Swapping side chains on a minibinder for a Dysgonomonas JAB domain-containing protein

The surface this binder covers, on a JAB domain-containing protein from Dysgonomonas, is made of one helix, parts of neighboring strands and several loops. It mixes aromatic and aliphatic side chains with acidic residues and lysines. The 69-residue minibinder lays two helices across it.

Target sequence: MRLHNHELDVFIEVEETLIDELSKTGEKYLPKEYGGFLVGYYNDTFKTVYITDYVLPIKYKNTSTSFERKPDGLENVFIELYKKEPSQYYIGEWHTHPNGLPYPSISDKIALNKIAEDKSTPIENPIMLIIGYNIKITSFAFYVSVNNKLYKYE

Starting binder sequence: MSLIEKVIEALKQFIKQVTFLFKLFMRLLKEVKNKGDKEEEEELFKQFMKKVEKKFKKFKEKLKKYFNF

Modelled complex:
Amino acid sequence: MRLHNHELDVFIEVEETLIDELSKTGEKYLPKEYGGFLVGYYNDTFKTVYITDYVLPIKYKNTSTSFERKPDGLENVFIELYKKEPSQYYIGEWHTHPNGLPYPSISDKIALNKIAEDKSTPIENPIMLIIGYNIKITSFAFYVSVNNKLYKYE
Amino acid sequence: MSLIEKVIEALKQFIKQVTFLFKLFMRLLKEVKNKGDKEEEEELFKQFMKKVEKKFKKFKEKLKKYFNF
Repeated sequence: MRLHNHELDVFIEVEETLIDELSKTGEKYLPKEYGGFLVGYYNDTFKTVYITDYVLPIKYKNTSTSFERKPDGLENVFIELYKKEPSQYYIGEWHTHPNGLPYPSISDKIALNKIAEDKSTPIENPIMLIIGYNIKITSFAFYVSVNNKLYKYE
Repeated sequence: MSLIEKVIEALKQFIKQVTFLFKLFMRLLKEVKNKGDKEEEEELFKQFMKKVEKKFKKFKEKLKKYFNF
């Protein structure tokens, strides 16, 4: 599928099957939050991000209202992704809202903006995928951080 | 858009792409150096150079199109 933020004129390309896999994975952790890392690559203009894979954390803490993940132990995974053609790398994060809609909380916004401000990473505009589990509806939303503001893809 | 403007824009795009690859390489190199794995350091550098070469090829092909009319 192809998603667009009209204000920034930026795009996501992602397979629905990837989102389905993440949703099923997060479902196993209900009623706690779960999440991980999104992997992919940019096109030559950096206007389109291709989300091709995900990496699950080894070290994490989760509750029904929070999720903290660490990259510890994943170094070799990201080295092998880099060697691919095209090279693949960290492009963002994903997490779940166990009893809610895929709207970012204040803490979600703060966490993503900290990643965006981290000068030790090449990613200045990280993606955030939220998967929400409401009683009868599983839904998702993609966001990007630009200048400490979140923009939603439609 | 003038020919000169097209060349400048292509050069800016190429520089941006190489800068991104370099930052990604440097972050991964830091992790590999902490482990002291010299063989992996060399492989990572070879991969970086290969990826830069591909970007440079694309840049050259773009310039060839601008000067062929």

All the structures and binding outcomes that follow are computed, and none has been measured. Each mutant is built from, and compared with, the best design so far, called the parent sequence. Swaps are always in the binder.

1. Does Phe25→Met + Leu28→Phe + Glu31→Tyr make the binder stick better to the target? Result: Yes, predicted binding improves. All three sit on the binder's first helix. Glu31 lay against the target's Glu75, acid beside acid; Tyr31 keeps that contact without the repulsion and also reaches target Ile79. Phe28 offers a larger hydrophobic face to target Phe78, Ile79 and Tyr82, the same partners leucine had, while position 25 only grazes Tyr82 either way. Binder Arg27 gains hydrogen bonds to target Ser120, although binder Val32 and Lys35 let go of target Ile79 and Asn76. Charge relief and fuller packing are both plausible causes, but no single swap can take the credit. This mutant becomes the parent sequence.

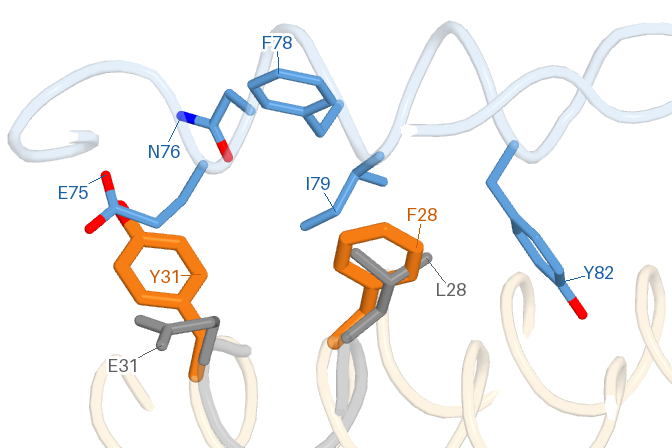
Leu28→Phe and Glu31→Tyr near target Glu75, Phe78, Ile79 and Tyr82, with old side chains gray, new ones orange and target residues blue. The close-ups each come from a single predicted structure, whose polar contacts are dashed; some don't hold up in repeat predictions, and the text doesn't count them.

2. In terms of binding, is Phe28→Tyr an improvement or a regression? Result: Neither; it is predicted to perform on par with the parent sequence. Either ring rests against target Phe78, Ile79 and Tyr82, and the added hydroxyl finds no hydrogen bond across the interface. Phe28 stays.

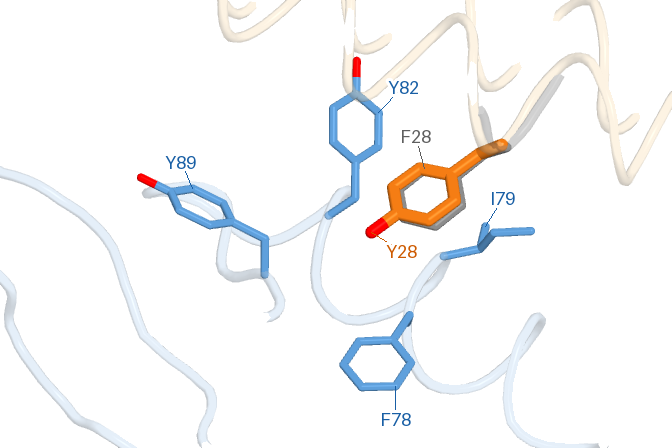
Phe28→Tyr among target Phe78, Ile79, Tyr82 and Tyr89.

3. Is binding better after Lys23→Trp + Glu40→Asn + Phe48→Met, or not? Result: It is predicted to be far worse. Trp23 keeps lysine's contact with target Pro122 and adds Thr121. On the binder's second helix, Asn40 replaces a salt bridge to target Lys83 with a hydrogen bond, while removing a like charge near target Glu80. Position 48 hardly meets the target before or after. These modest changes do not explain so large a drop, and all three swaps are discarded.

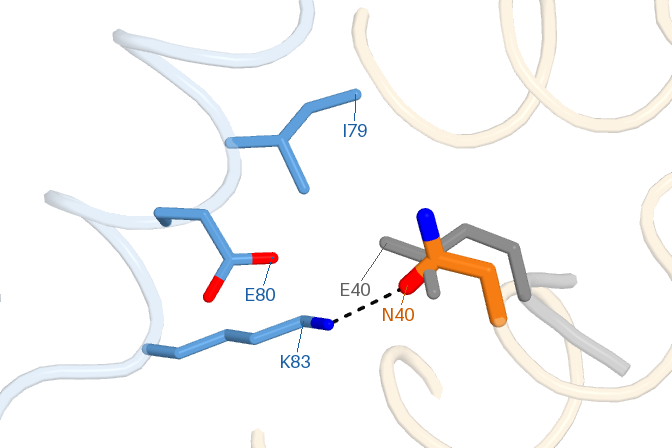
Glu40→Asn beside target Ile79, Glu80 and Lys83.

4. Does Lys54→Arg help the binder hold the target? Result: No, computed binding stays roughly where it was. Both positive side chains lie along target Glu85 and form a salt bridge with it, so they appear interchangeable here. Binder Lys51 picks up a hydrogen bond to target Ser87 without evident benefit, and Lys54 is retained.

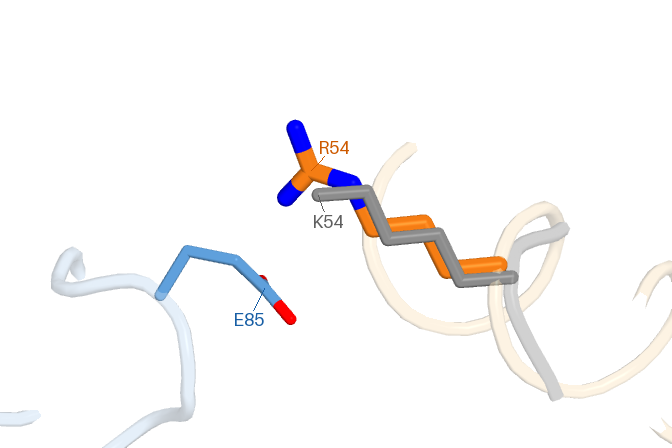
Lys54→Arg next to target Glu85.

5. Is the Arg27→Gln + Phe28→Tyr + Glu43→Arg mutant an improvement or a regression over the parent sequence? Result: A predicted regression. Gln27 loses arginine's hydrogen bonds to target Ser120, and Arg43 brings a positive charge close to target Lys83. Tyr28 keeps the same partners and was neutral alone, so suspicion falls on the other two swaps, whose effects cannot be separated here. None is kept.

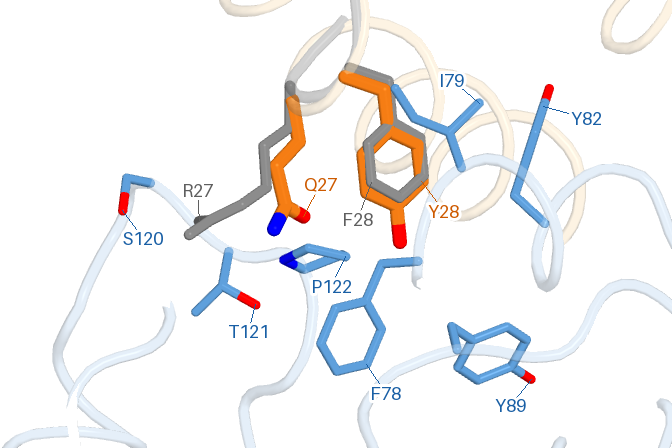
Phe28→Tyr and Arg27→Gln with target Phe78, Ile79, Tyr82 and Ser120 to Pro122.

6. Is binding better after Glu43→Asn? Result: Not better; the prediction is essentially unchanged. Glutamate and asparagine both merely brush target Lys83, which suggests that the binder does not need a negative charge here. The parent sequence stands.

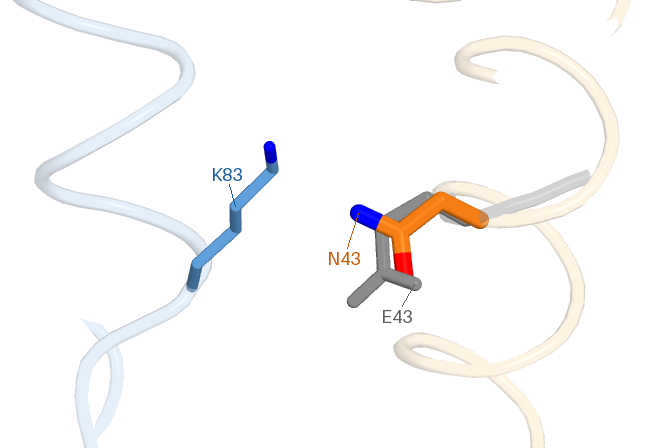
Glu43→Asn near target Lys83.

7. Would you expect Phe48→Asn to make the binder stick better? Result: No, predicted binding is far worse. The mutant cannot be placed on the target with confidence, so its contacts are unknown. Phe48 only skims target Tyr82, so lost direct contact is an unlikely explanation. The ring may instead brace the binder's own helices, a job a small polar side chain would do poorly. That inference also fits the large drop in mutant 3, which gave up the same ring. Phe48 stays.

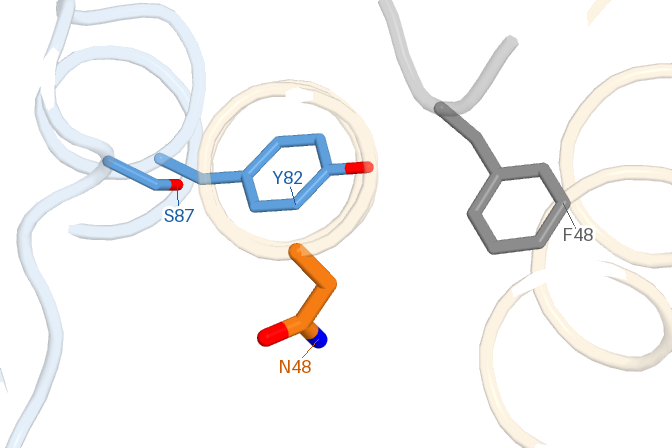
Phe48→Asn, with the mutant laid onto the parent sequence's pose, near target Tyr82 and Ser87.

8. Is Lys16→Leu + Arg27→Lys + Phe48→Trp a step forward or back? Result: Neither; modelled binding is on par. Leu16 largely withdraws from target Phe46, while binder Gln17 moves against that ring. Lys27 lacks arginine's hydrogen bonds to target Ser120, so these seem dispensable unless another change compensates. Trp48 remains at the margin of target Tyr82, and its apparent tolerance fits a need for a large aromatic residue there. The swaps are not adopted.

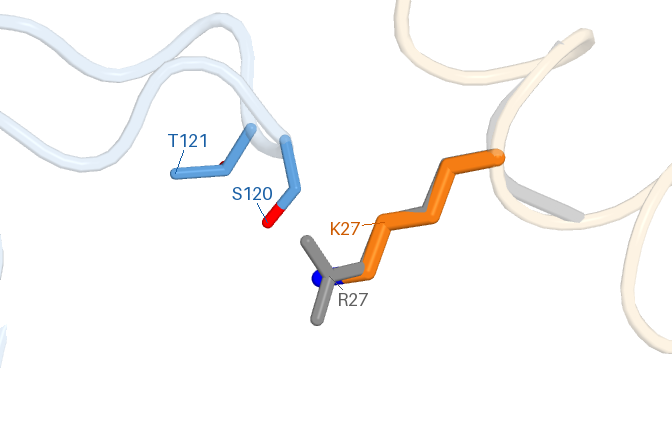
Arg27→Lys beside target Ser120 and Thr121.

9. Is binding better after Gln17→Ser + Arg27→Trp + Leu44→Tyr, or not? Result: No, it is computed to be worse. The short Ser17 loses glutamine's hydrogen bond to the backbone of target Asp44. Trp27 trades the bonds to target Ser120 for contact with Tyr90, Thr121 and Pro122. Tyr44 reaches target Ile79 as well as Tyr82, but binder Phe28 loses Tyr82 and binder Glu40 loses its salt bridge to target Lys83. The new rings may displace their neighbors, though no one swap is isolated. The parent sequence is retained.

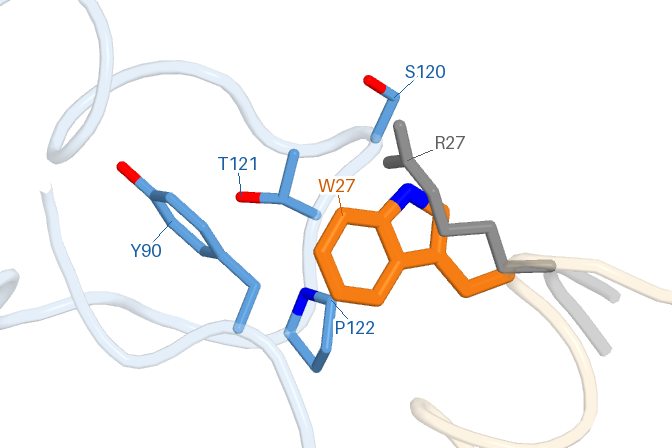
Arg27→Trp with target Tyr90, Ser120, Thr121 and Pro122.

10. Does Gln17→Phe + Leu21→Ala + Lys51→Gln tighten the binder's hold? Result: No, it makes predicted binding worse. Lys51 hydrogen-bonded to the backbone of target Tyr82 and Lys84 and paired with Glu85, an arrangement that suits a positive charge at the end of a helix. Gln51 engages only target Ser87. Phe17 exchanges the bond to target Asp44 for contact with Phe46, and Ala21 loses a faint contact with target Tyr82. Losing the lysine's network is a likely, though unproven, cause. All three are dropped.

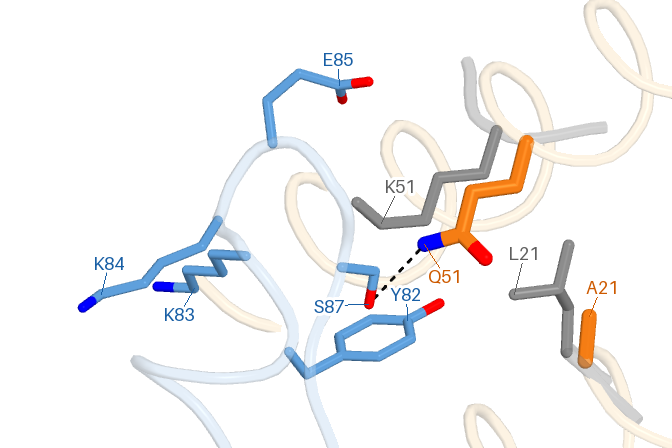
Lys51→Gln and Leu21→Ala near target Tyr82 to Glu85 and Ser87.

11. Is Glu43→Asp an improvement or a regression? Result: Neither; it is expected to bind about as well. Asp43 forms a salt bridge with target Lys83, which glutamate scarcely touched. Exposed ion pairs often yield little because water competes for both charges, and that may apply here. Glu43 remains.

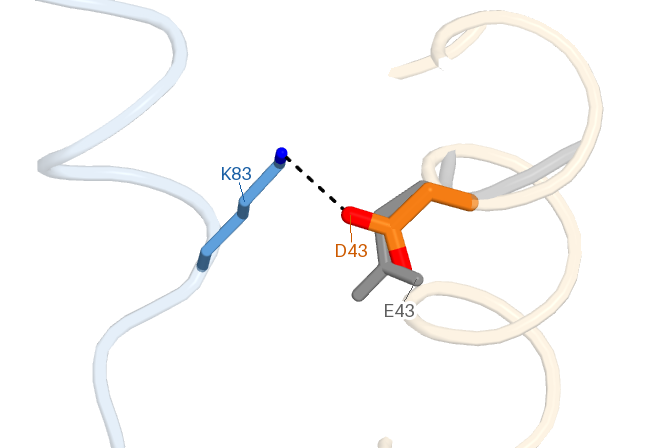
Glu43→Asp beside target Lys83.

12. Is binding better after Leu24→Pro + Glu40→Met + Lys51→His? Result: No, the prediction is worse. Leu24 nestled among target Tyr82, Tyr89 and Pro122; proline loses Tyr89 and also tends to distort a helix. Met40 gives up the salt bridge to target Lys83. His51 still bonds to the backbone of target Tyr82, but no longer holds Lys84 or Glu85. Any of these could contribute, and none is carried forward.

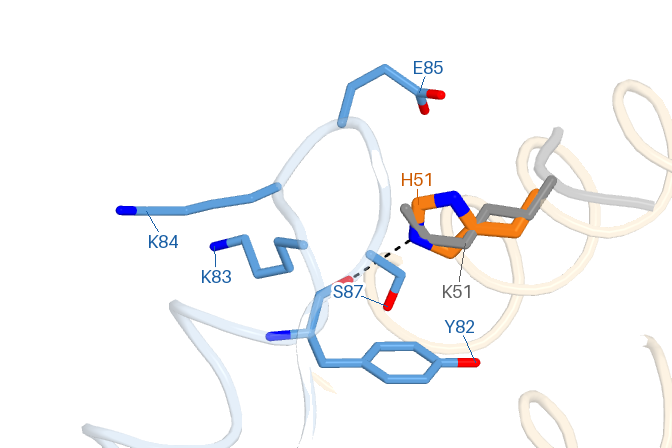
Lys51→His with target Tyr82 to Glu85 and Ser87.

13. Does Leu24→Met + Glu40→Arg + Lys55→Arg make the binder stick better? Result: No, modelled binding weakens. Met24 keeps leucine's partners, although a more flexible chain may cost more to hold still. Arg40 turns from target Lys83 toward Asn76 and Ile79, leaving binder Glu43 to pair with that lysine. Arg55 loses the salt bridge to target Asp44. The blame cannot be apportioned, and the parent sequence stands.

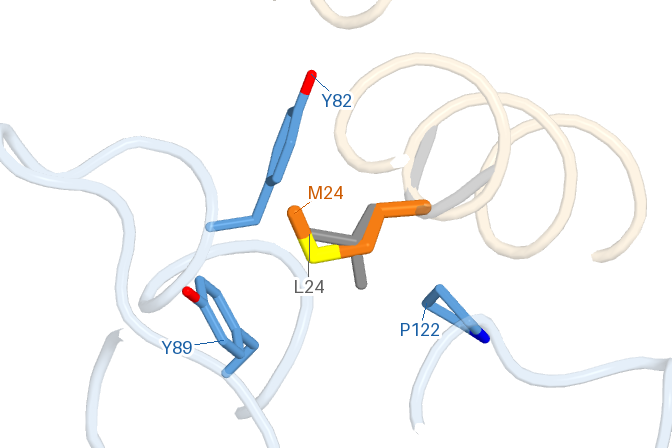
Leu24→Met among target Tyr82, Tyr89 and Pro122.

14. Is Leu21→Asn a gain or a loss for binding? Result: Neither; it is predicted to perform on par. Asn21 touches target Tyr82 and hydrogen-bonds to it, where leucine made only glancing contact. The new bond may simply repay the cost of stripping water from the amide. Leu21 is kept.

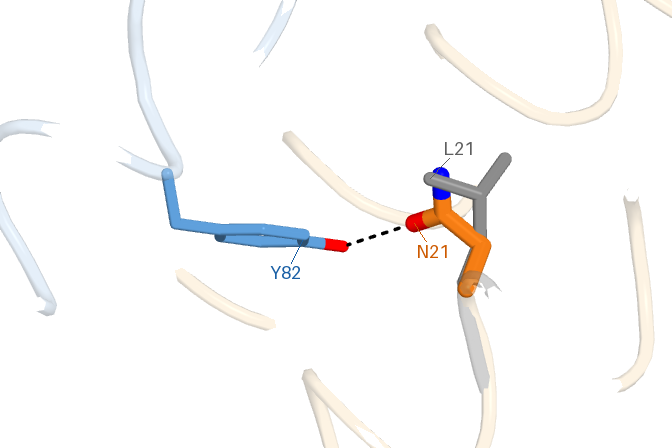
Leu21→Asn next to target Tyr82.

15. Is binding better after Glu43→Trp, or not? Result: No, it is predicted to be worse. Trp43 leans on target Tyr82 and Lys83, but binder Gln47 loses contact with Lys83, and binder Lys51 loses its bond to the Tyr82 backbone. Binder Arg27 also sheds a bond to target Ser120. Since asparagine and aspartate were tolerated at position 43, the bulky ring probably crowds its neighbors. Glu43 stays.

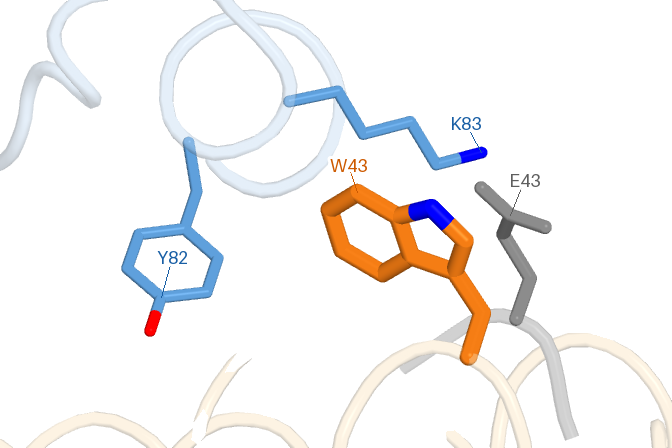
Glu43→Trp beside target Tyr82 and Lys83.

16. Does Phe20→Ile make the binder stick better to the target? Result: Yes, computed binding improves. On the binder's first helix, Phe20 touched target Tyr42, Phe46, Tyr89, Pro122 and Ile123; isoleucine keeps only Phe46, Tyr89 and Pro122. Binder Gln17 shifts its hydrogen bond from the backbone of target Asp44 to that of Asn43 and settles against Phe46, while binder Gln13 reaches target Thr45. Binder Arg27 keeps only its backbone bond to target Ser120. The smaller hydrophobic side chain may let this stretch of helix seat more comfortably. This mutant becomes the parent sequence.

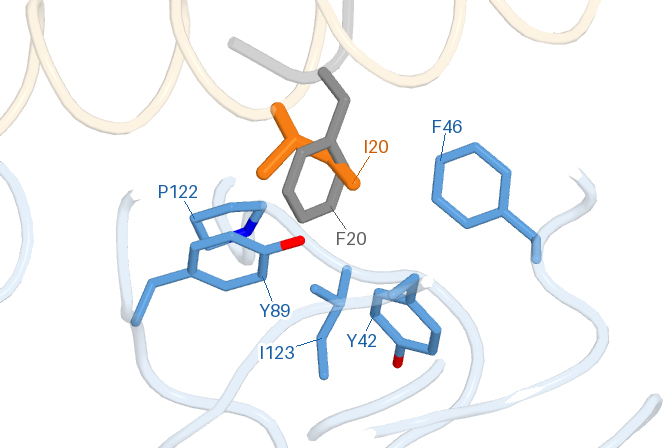
Phe20→Ile among target Tyr42, Phe46, Tyr89, Pro122 and Ile123.

17. Is Gln47→Val an improvement or a regression over the new parent sequence? Result: Neither; predicted binding is on par. Val47 touches target Tyr82 in addition to Lys83, while binder Lys51 loses its packing against Tyr82 and its bond to the Lys83 backbone. The changes may cancel, and Gln47 stays.

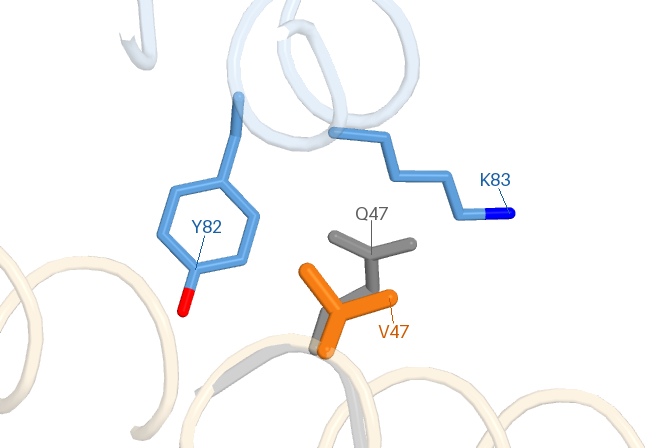
Gln47→Val near target Tyr82 and Lys83.

The best design overall is mutant 16, which carries Phe20→Ile + Phe25→Met + Leu28→Phe + Glu31→Tyr. It is predicted to bind better than the starting design, and its interface is modelled with confidence.

Final binder sequence: MSLIEKVIEALKQFIKQVTILFKLMMRFLKYVKNKGDKEEEEELFKQFMKKVEKKFKKFKEKLKKYFNF

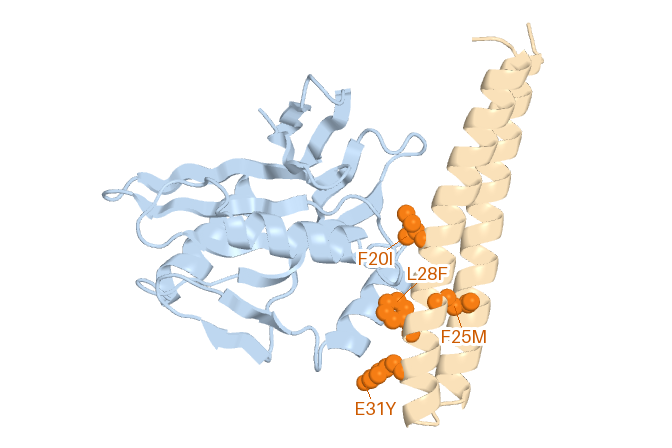
The whole final complex, with the target pale blue, the binder pale orange and the side chains that differ from the start as orange spheres.

What, then, does this target want? On the binder's first helix, the predictions favor a well-fitted hydrophobic ridge. Isoleucine is preferred to phenylalanine at position 20, facing target Phe46, Tyr89 and Pro122, with Leu24 alongside. Either phenylalanine or tyrosine serves at 28, against target Phe78, Ile79 and Tyr82, and a neutral Tyr31 suits target Glu75, although the gain over the starting residues at 28 and 31 was seen only in combination.

On the second helix, the predictions favor keeping Lys51 against the end of the target's helix, lysine or arginine at 54 for target Glu85, and an aromatic residue at 48, probably as internal support. Every mutant that replaced binder Leu24, Glu40 or Lys51 fared worse, though always alongside other swaps. The predictions argue against a small polar residue at 48, against bulk and possibly positive charge at 43, and probably against proline at 24. An extra salt bridge or hydrogen bond alone brought no predicted gain, so judge each swap by what happens to its neighbors as well.